The binder covers a broad, mostly helical surface of the flagellar secretion chaperone FliS, where leucines, isoleucines and a tryptophan lie among charged side chains. The structures are models, and every effect on binding is computed, not measured in an experiment.

Target: MTYNQINNVIQQYGQIANTGGVQDASPHKLVQMLLNGAIDRIASAKGHMLRGNIPEKTRFINSAINIIGGLRESVNKDRGGDLGQNLFSLYEYMETRLFDANLKNDPTLLDEVTNLIGEIREAWDQIPAEKRTMSYMQAASASMSAMAG

Starting binder: DDDDDDDKKDKKKIAKEIAKNFNNFEGYIEDAFDLFRKFVKWLAENGLEDLDSEEELFDAALEFVESLKSQ

This is the structural model for those sequences.
């Protein structure tokens, strides 16, 4: 891959950020926001559950399920042997637990999922910035090769 | 049905094992890149190119992940 091909992909990211005014838009940021968002939605659902506000509890639980479903859909199960399959299954488990929490009105199931997401978020946040940049260039390289034909 | 404590213990152990192995993270970042590429495409298709804040970006990301479940 040539230097100019890599710059085109980076400029596409920069163009989106410039047109939207969002300078930190990145693959890592997207996943970070989704992990944080799931925790926030679960916390909101728990508050509504404890207050007996069933419509709002259900709305926030469904939002968390959708976020976790998006994360699950992003997992390449073939990568890393069992770890990819385990992560996919872990997200599936979280979705099932959130559904059961809503059905049973059980806040301890919300706490369980929060703790599981918290483990993943902590590790995600610790990925060094230079490693993130290197991985983006590698992924961009593969995409540019597919288009260069 | 009240016997799901074994599954809970297993999943907590798996979550910790995944977290410990995030140091070999190239694959997870590549997955994030693929998700992000889909998100940017989705933003363009839905006319959401002029996001001004992190809050607006997050709200768009919520709509995006909902669209993945629909189709």
């Amino acid at each position: 891959m040539t230097y100019n091909q890599i710059n085109n992909v980076i400029q596409q990211y920069g163009q989106i950020a410039n047109t939207g005014g969002v300078q930190d838009a990145s693959p890592h940021k997207l996943v970070q926001m989704l992990l944080n968002g799931a925790i926030d939605r679960i916390a909101s659902a728990k508050g509504h559950m404890l207050r007996g506000n069933i419509p709002e509890k259900t709305r926030f639980i469904n939002s968390a399920i959708n976020i976790i479903g998006g994360l699950r859909e992003s997992v390449n199960k073939d990568r890393g042997g069992d770890l990819g399959q385990n992560l996919f299954s872990l997200y599936e488990y979280m979705e099932t637990r959130l559904f059961d929490a809503n059905l049973k009105n059980d806040p301890t199931l919300l706490d369980e999922v929060t703790n599981l997401i918290g483990e993943i978020r902590e590790a995600w946040d610790q990925i060094p910035a230079e490693k993130r940049t290197m991985s983006y260039m590698q992924a961009a390289s593969a995409s540019m090769s597919a288009m260069a034909g | 049905d009240d016997d799901d404590d074994d599954d809970k213990k297993d999943k907590k152990k798996i979550a910790k094992e995944i977290a410990k192995n995030f140091n070999n993270f190239e694959g997870y970042i590549e997955d994030a890149f693929d998700l992000f590429r889909k998100f940017v495409k989705w933003l363009a298709e839905n006319g959401l190119e002029d996001l001004d804040s992190e809050e607006e970006l997050f709200d768009a990301a919520l709509e995006f992940v909902e669209s993945l479940k629909s189709q």

The binder has three helices. Helix 1 runs past target L87 and E119, helix 2 lies over target P27, L30 and W124, and helix 3 meets target M33 and I67. Mutations are always in the binder, and the residues they contact belong to the target. Each mutant is compared with its parent, the best design so far.

## Mutant 1

Binder E30 and E54 form salt bridges with target R79 and K29, respectively. Is any binding penalty predicted from E30D with E54R?

Result: Yes, a penalty. D30 only grazes R79, and R54 finds no steady partner. Placing a positive charge beside the target's lysine is a likely cost, though the shorter acid may contribute.

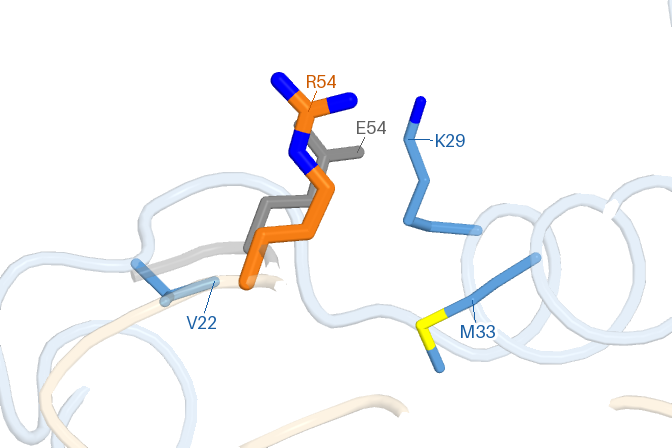
E54R near target V22, K29 and M33, with the old side chain gray, the new one orange and target residues blue. The close-ups each come from a single predicted structure, whose polar contacts are dashed; the text follows the consensus of the predictions, so the two can differ.

## Mutant 2

In helix 1, A15 rests on target E119 and A19 brushes E119 and A123. Loop residue L51 skims target G20 to V22. Which direction does predicted affinity move with A15F, A19W and L51T?

Result: Downward. F15 reaches I120, W19 lies on A123 and Q126, and T51 makes a backbone hydrogen bond with V22. However, binder K11 loses target L90, so the large rings may be crowding helix 1.

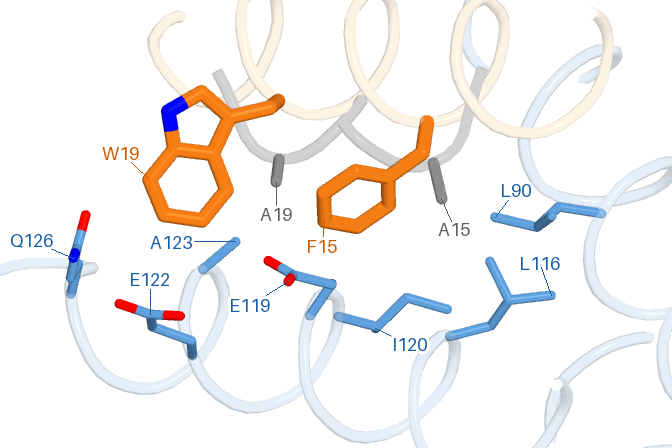
A15F and A19W near target E119, I120, A123 and Q126.

## Mutant 3

In helix 3, F58 lies against target M33 and G37, and V65 against L34 and G70. How does F58Y with V65F stack up against the parent on predicted binding?

Result: Behind it. Both keep their partners, while Y58 adds a hydrogen bond to R41 and F65 reaches I67. These contacts do not explain the decline.

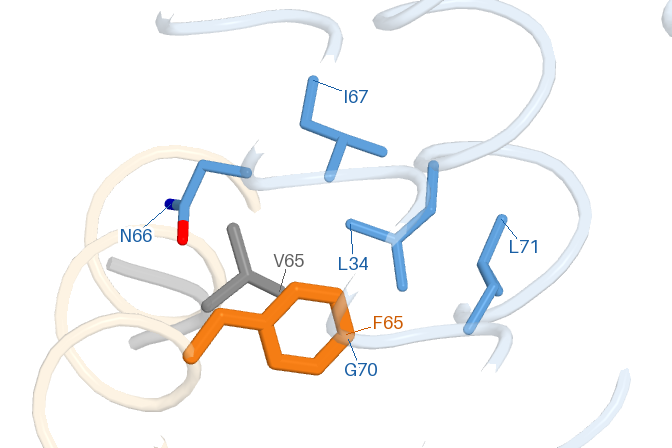
V65F near target L34, I67 and G70.

## Mutant 4

L51 has only a light hold on the target's G20 to V22 loop. Should I expect L51M to leave binding intact, or change it?

Result: Leave it about intact, by prediction. M51 makes a backbone hydrogen bond to T19, which needs no particular side chain.

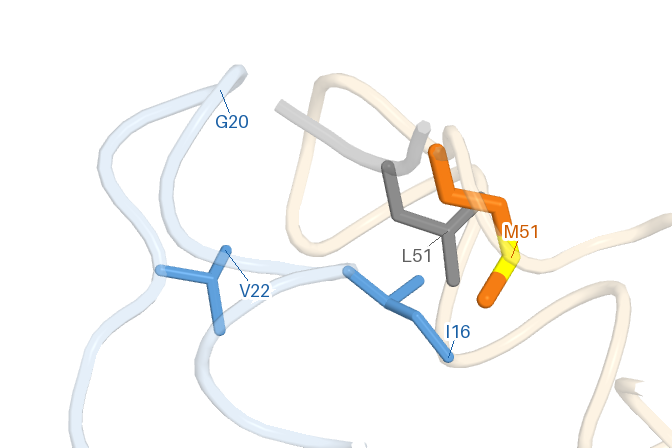
L51M near target I16, G20 and V22.

## Mutant 5

Is any binding penalty predicted from L51F, which puts a ring in place of the leucine skimming that same target loop?

Result: None to speak of, and no bonus either. F51 settles against V22, and binder F25 picks up target R79 and G80. Position 51 seems indifferent among these large hydrophobic side chains.

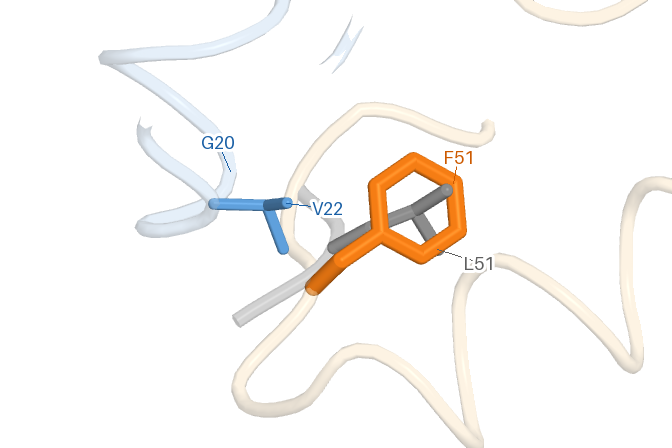
L51F near target G20 and V22.

## Mutant 6

In helix 2, I29 nestles among target W124, I127, S135 and Y136, and F39 touches L30. D31 lies along target S74 to N76, hydrogen-bonding to the N76 backbone and pairing with R79. Which way does predicted affinity move with I29Q, D31S and F39V?

Result: Downward, and the binder shifts position. V39 still touches L30, but Q29 leaves its hydrophobic site and S31 loses the hydrogen bond and salt bridge. Those losses are the likely cause.

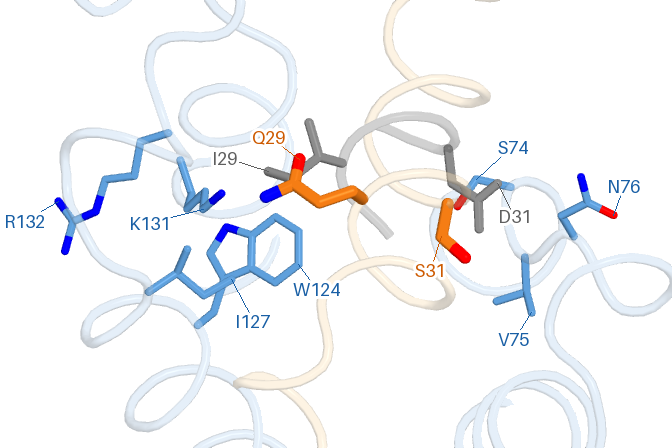
I29Q and D31S near target S74, N76, W124 and I127.

## Mutant 7

A19 sits lightly by target E119 and A123, while F22 covers A123 and W124. How does A19H with F22I compare with the parent on predicted binding?

Result: Roughly level. H19 hydrogen-bonds to E119 and lies against E122 and A123, while I22 keeps A123 but loses W124. A gain and a loss may be cancelling.

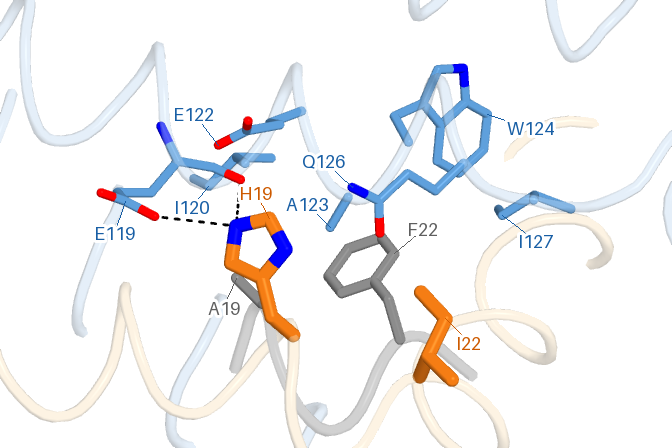
A19H and F22I near target E119, E122, A123 and W124.

## Mutant 8

L35, in helix 2, contacts target L30 and S74, and L51 skims the G20 to V22 loop. Should I expect L35F with L51A to leave binding intact, or change it?

Result: Change it, for the better, in the model, so this becomes the parent. F35 keeps both contacts and extends to target L34, while A51 stays peripheral. Fuller hydrophobic packing at 35 is the plausible reason, though neither mutation is tested alone.

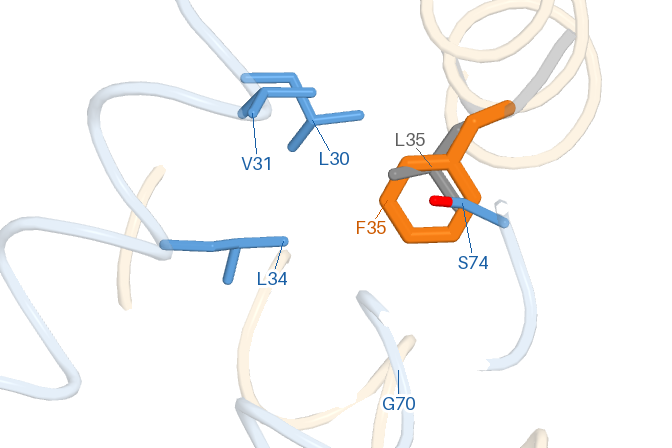
L35F near target L30, L34 and S74.

## Mutant 9

D31 bonds to target N76 and R79, and loop residue D50 grazes T19. E54 pairs with target K29 but also sits near the like-charged D24. Is any binding penalty predicted from D31E, D50H and E54I?

Result: Yes, a large one. The model cannot place this binder reliably, so its contacts are unknown. Lengthening the acid at 31 and removing the one at 54 could disturb both charge pairs.

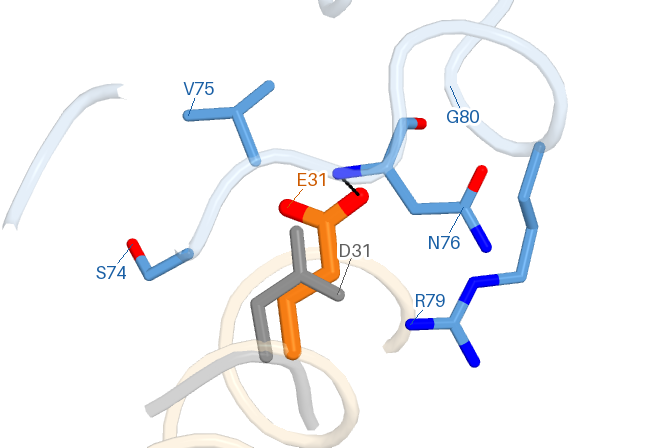
D31E near target V75, N76 and R79.

## Mutant 10

Y28, in helix 2, lies on target L83 and L87 and hydrogen-bonds to the L83 backbone. A44 has no steady partner, and K69, in helix 3, grazes target N66. Where does predicted affinity go with Y28F, A44Q and K69L?

Result: Upward, and all three carry forward. F28 keeps both leucines without the hydrogen bond, L69 rests on N66 and G69, and Q44 remains unengaged. More nonpolar surface at 28 and 69 may help, but the credit cannot be divided.

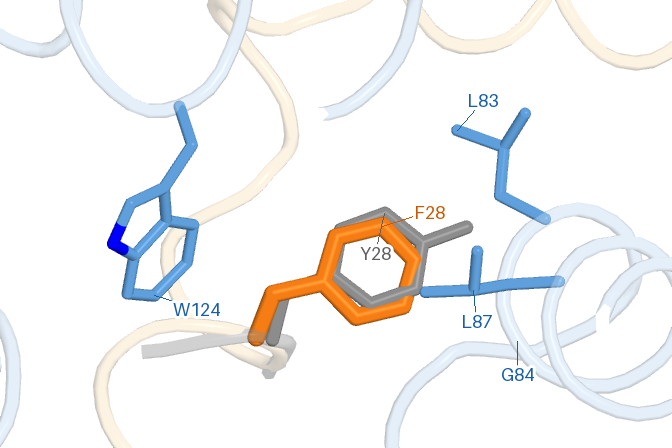
Y28F near target L83, L87 and W124.

## Mutant 11

K11, in helix 1, lies along target L90, Y93 and L116. F36, in helix 2, covers target A25 to P27 and L30. How does K11M with F36Y stack up on predicted binding?

Result: About even with the parent. M11 loses L116, while Y36 adds Y13 and a hydrogen bond to the A25 backbone. The site seems to have room for a hydroxyl.

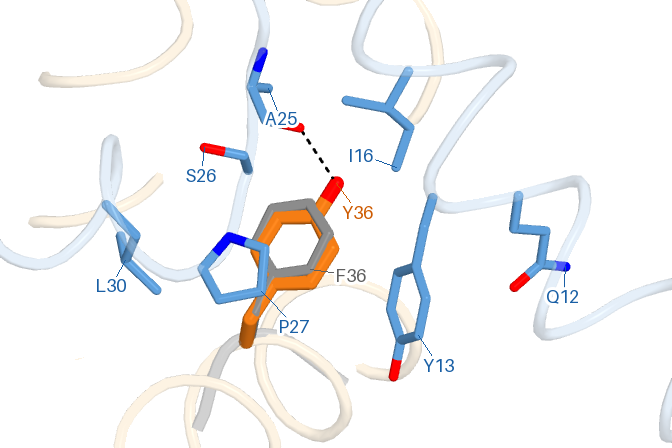
F36Y near target Y13, A25, P27 and L30.

## Mutant 12

A15 touches target E119, F36 covers A25 to P27 and L30, and V65 meets L34, N66 and G70. Should I expect A15G, F36L and V65P to change binding?

Result: Yes, much for the worse by prediction, with no dependable binding pose. Glycine and proline tend to destabilize helices, and leucine gives up the ring at 36. Any of these could be responsible.

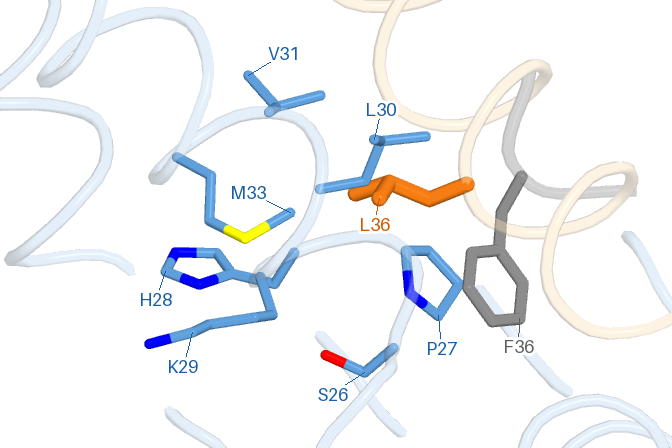
F36L overlaid on the parent's pose, near target S26, P27 and L30.

## Mutant 13

N23, in helix 1, has a backbone hydrogen bond with target K131, while D52 and E66 only brush target G21 and N66. Is any binding penalty predicted from N23D, D52S and E66K?

Result: Essentially none, and no bonus. D23 keeps the bond, and S52 and K66 stay at the margins, which probably explains why even a charge reversal is tolerated.

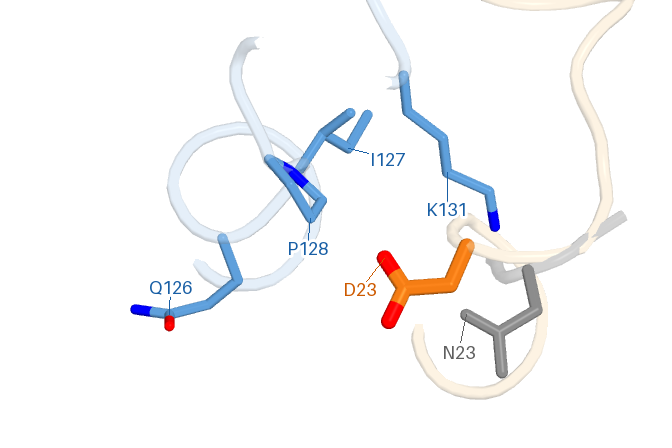
N23D near target I127, P128 and K131.

## Mutant 14

F22, late in helix 1, sits against target A123, W124 and I127. Which direction does predicted affinity move with F22M?

Result: Upward, making this the new parent. M22 touches the same residues, so the contacts alone do not explain the gain. A flexible, unbranched chain may fit this hydrophobic patch more comfortably than a ring.

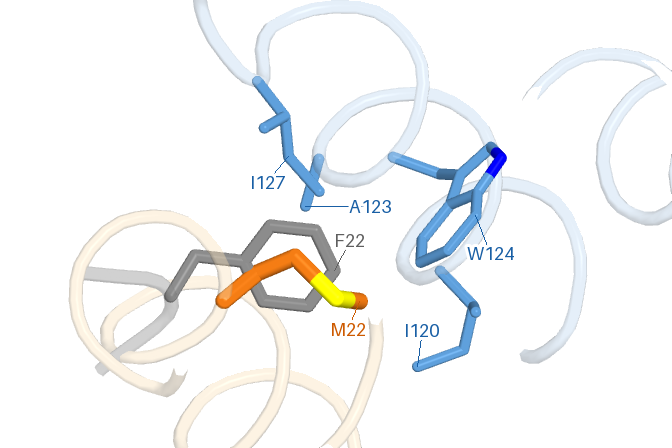
F22M near target A123, W124 and I127.

## Mutant 15

Loop residue F25 lies over target G80 and L83, while Q44 and E66 graze target Q12 and N66. How does the mutant with F25L, Q44R and E66D fare against the parent on predicted binding?

Result: It falls behind. L25 keeps L83 but loses G80, R44 has no steady contact, and D66 hydrogen-bonds to N66. A flat ring may cover the target's glycine better than leucine can.

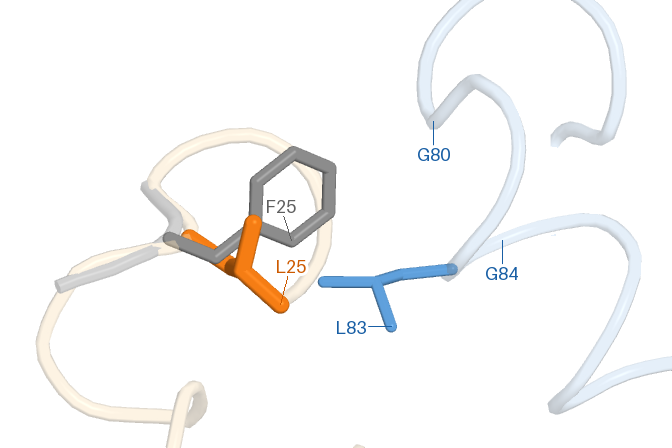
F25L near target G80, L83 and G84.

## Mutant 16

F35 contacts target L30, L34 and S74, loop residue E49 skims I16 and T19, and L62 rests on I67. Should I expect F35W, E49D and L62K to leave binding intact?

Result: No, it is predicted to weaken. W35 adds V31 and G70, and D49 grazes V22. K62 keeps I67 but brings a positive charge close to target R41. That repulsion is a likely cost, though tryptophan may also be too bulky.

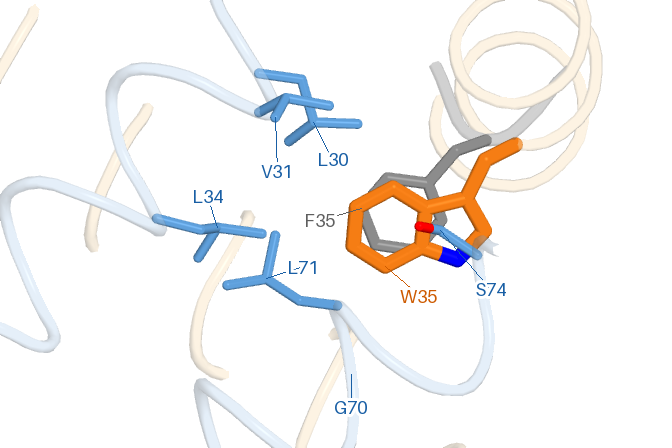
F35W near target L30, V31, L34, G70 and S74.

## Mutant 17

F28 lies on target L83 and L87. Binder E30 and D34 both pair with target R79, and E30 also touches A139. Is any binding penalty predicted from F28M, E30D and D34A?

Result: Yes, a heavy one. M28 trades L83 for W124, D30 keeps its salt bridge but loses A139, and A34 makes no steady contact. Binder F25 also comes off target G80. A weakened hold around R79 and L83 is the probable cause.

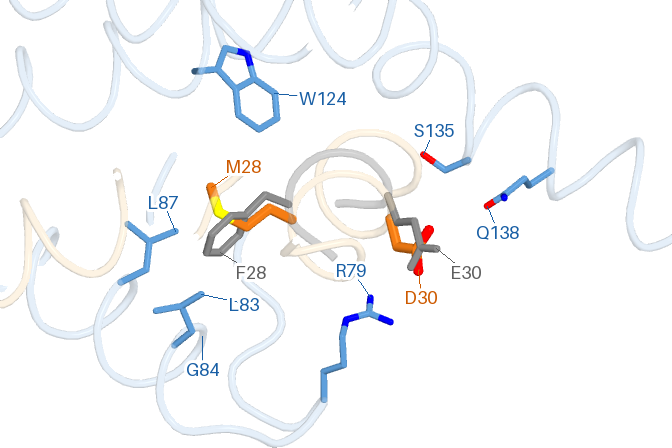
F28M and E30D near target R79, L83, L87 and W124.

## Mutant 18

In the current parent, N23 rests on target P128. Which way does predicted affinity move with N23D alone?

Result: It stays about where it was. D23 touches I127 and makes a backbone hydrogen bond with K131. No salt bridge appears, so the added charge seems to contribute little.

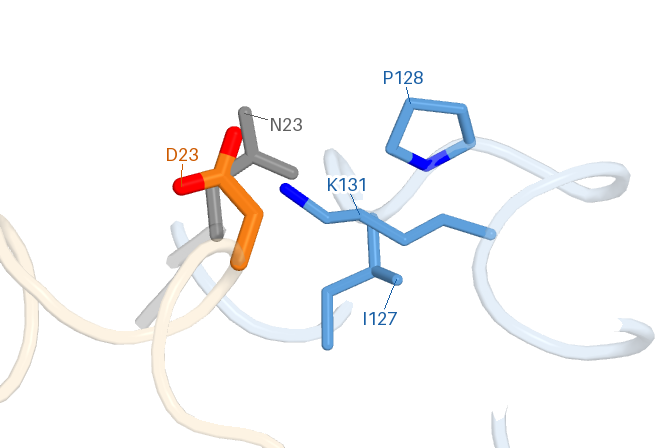
N23D near target I127, P128 and K131.

## Mutant 19

F28 covers target L83 and L87, F35 meets L30, L34 and S74, and F39 also touches L30. How does the mutant with F28L, F35H and F39E stack up on predicted binding?

Result: Far behind the parent, and the model finds no trustworthy pose. Polar and charged side chains probably suit the target's leucines poorly, and the smaller residue at 28 may add to the loss.

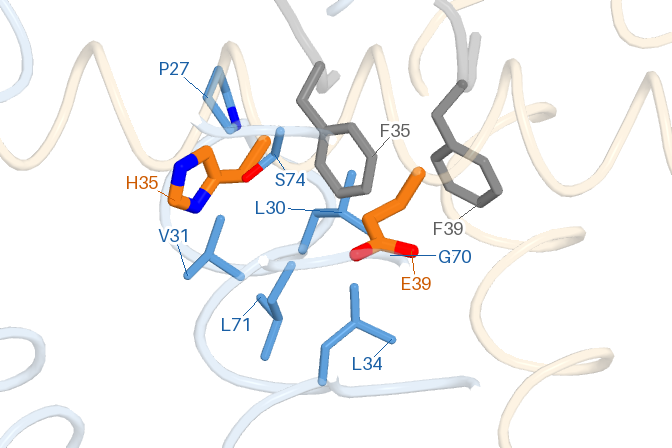
F35H and F39E overlaid on the parent's pose, near target L30, L34 and S74.

## What FliS wants from a binder

The best design is mutant 14, which carries F22M, Y28F, L35F, A44Q, L51A and K69L. It is predicted to bind far better than the start, with a confidently modelled interface.

Final binder: DDDDDDDKKDKKKIAKEIAKNMNNFEGFIEDAFDFFRKFVKWLQENGLEDADSEEELFDAALEFVESLLSQ

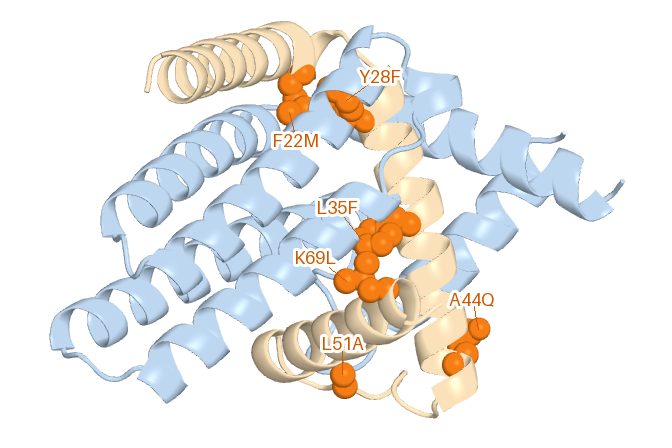
The final complex, with the target pale blue, the binder pale orange and side chains that differ from the start as orange spheres.

The predictions favor a hydrophobic core centered on binder helix 2. That means phenylalanine at 28 against target L83 and L87, isoleucine at 29 by W124, and aromatic rings at 35, 36 and 39 around L30. Flanking these, they favor methionine at binder position 22, phenylalanine at 25 and 58, valine at 65 and leucine at 62 and 69. Only F22M improves predicted binding in isolation, so the other preferences are inferred from grouped mutations.

Around that core, the models favor binder acids facing the target's positive charges: E30, D31 and D34 toward R79, and E54 toward K29. Binder positions 23, 51, 52 and 66 look more forgiving.

The predictions argue against polar residues in the core, positive charges near target K29 or R41, glycine or proline in the contact helices, and large rings at binder positions 15 and 19 together. Extra contacts alone are a poor guide, since several mutants gain them and are still predicted to bind less well.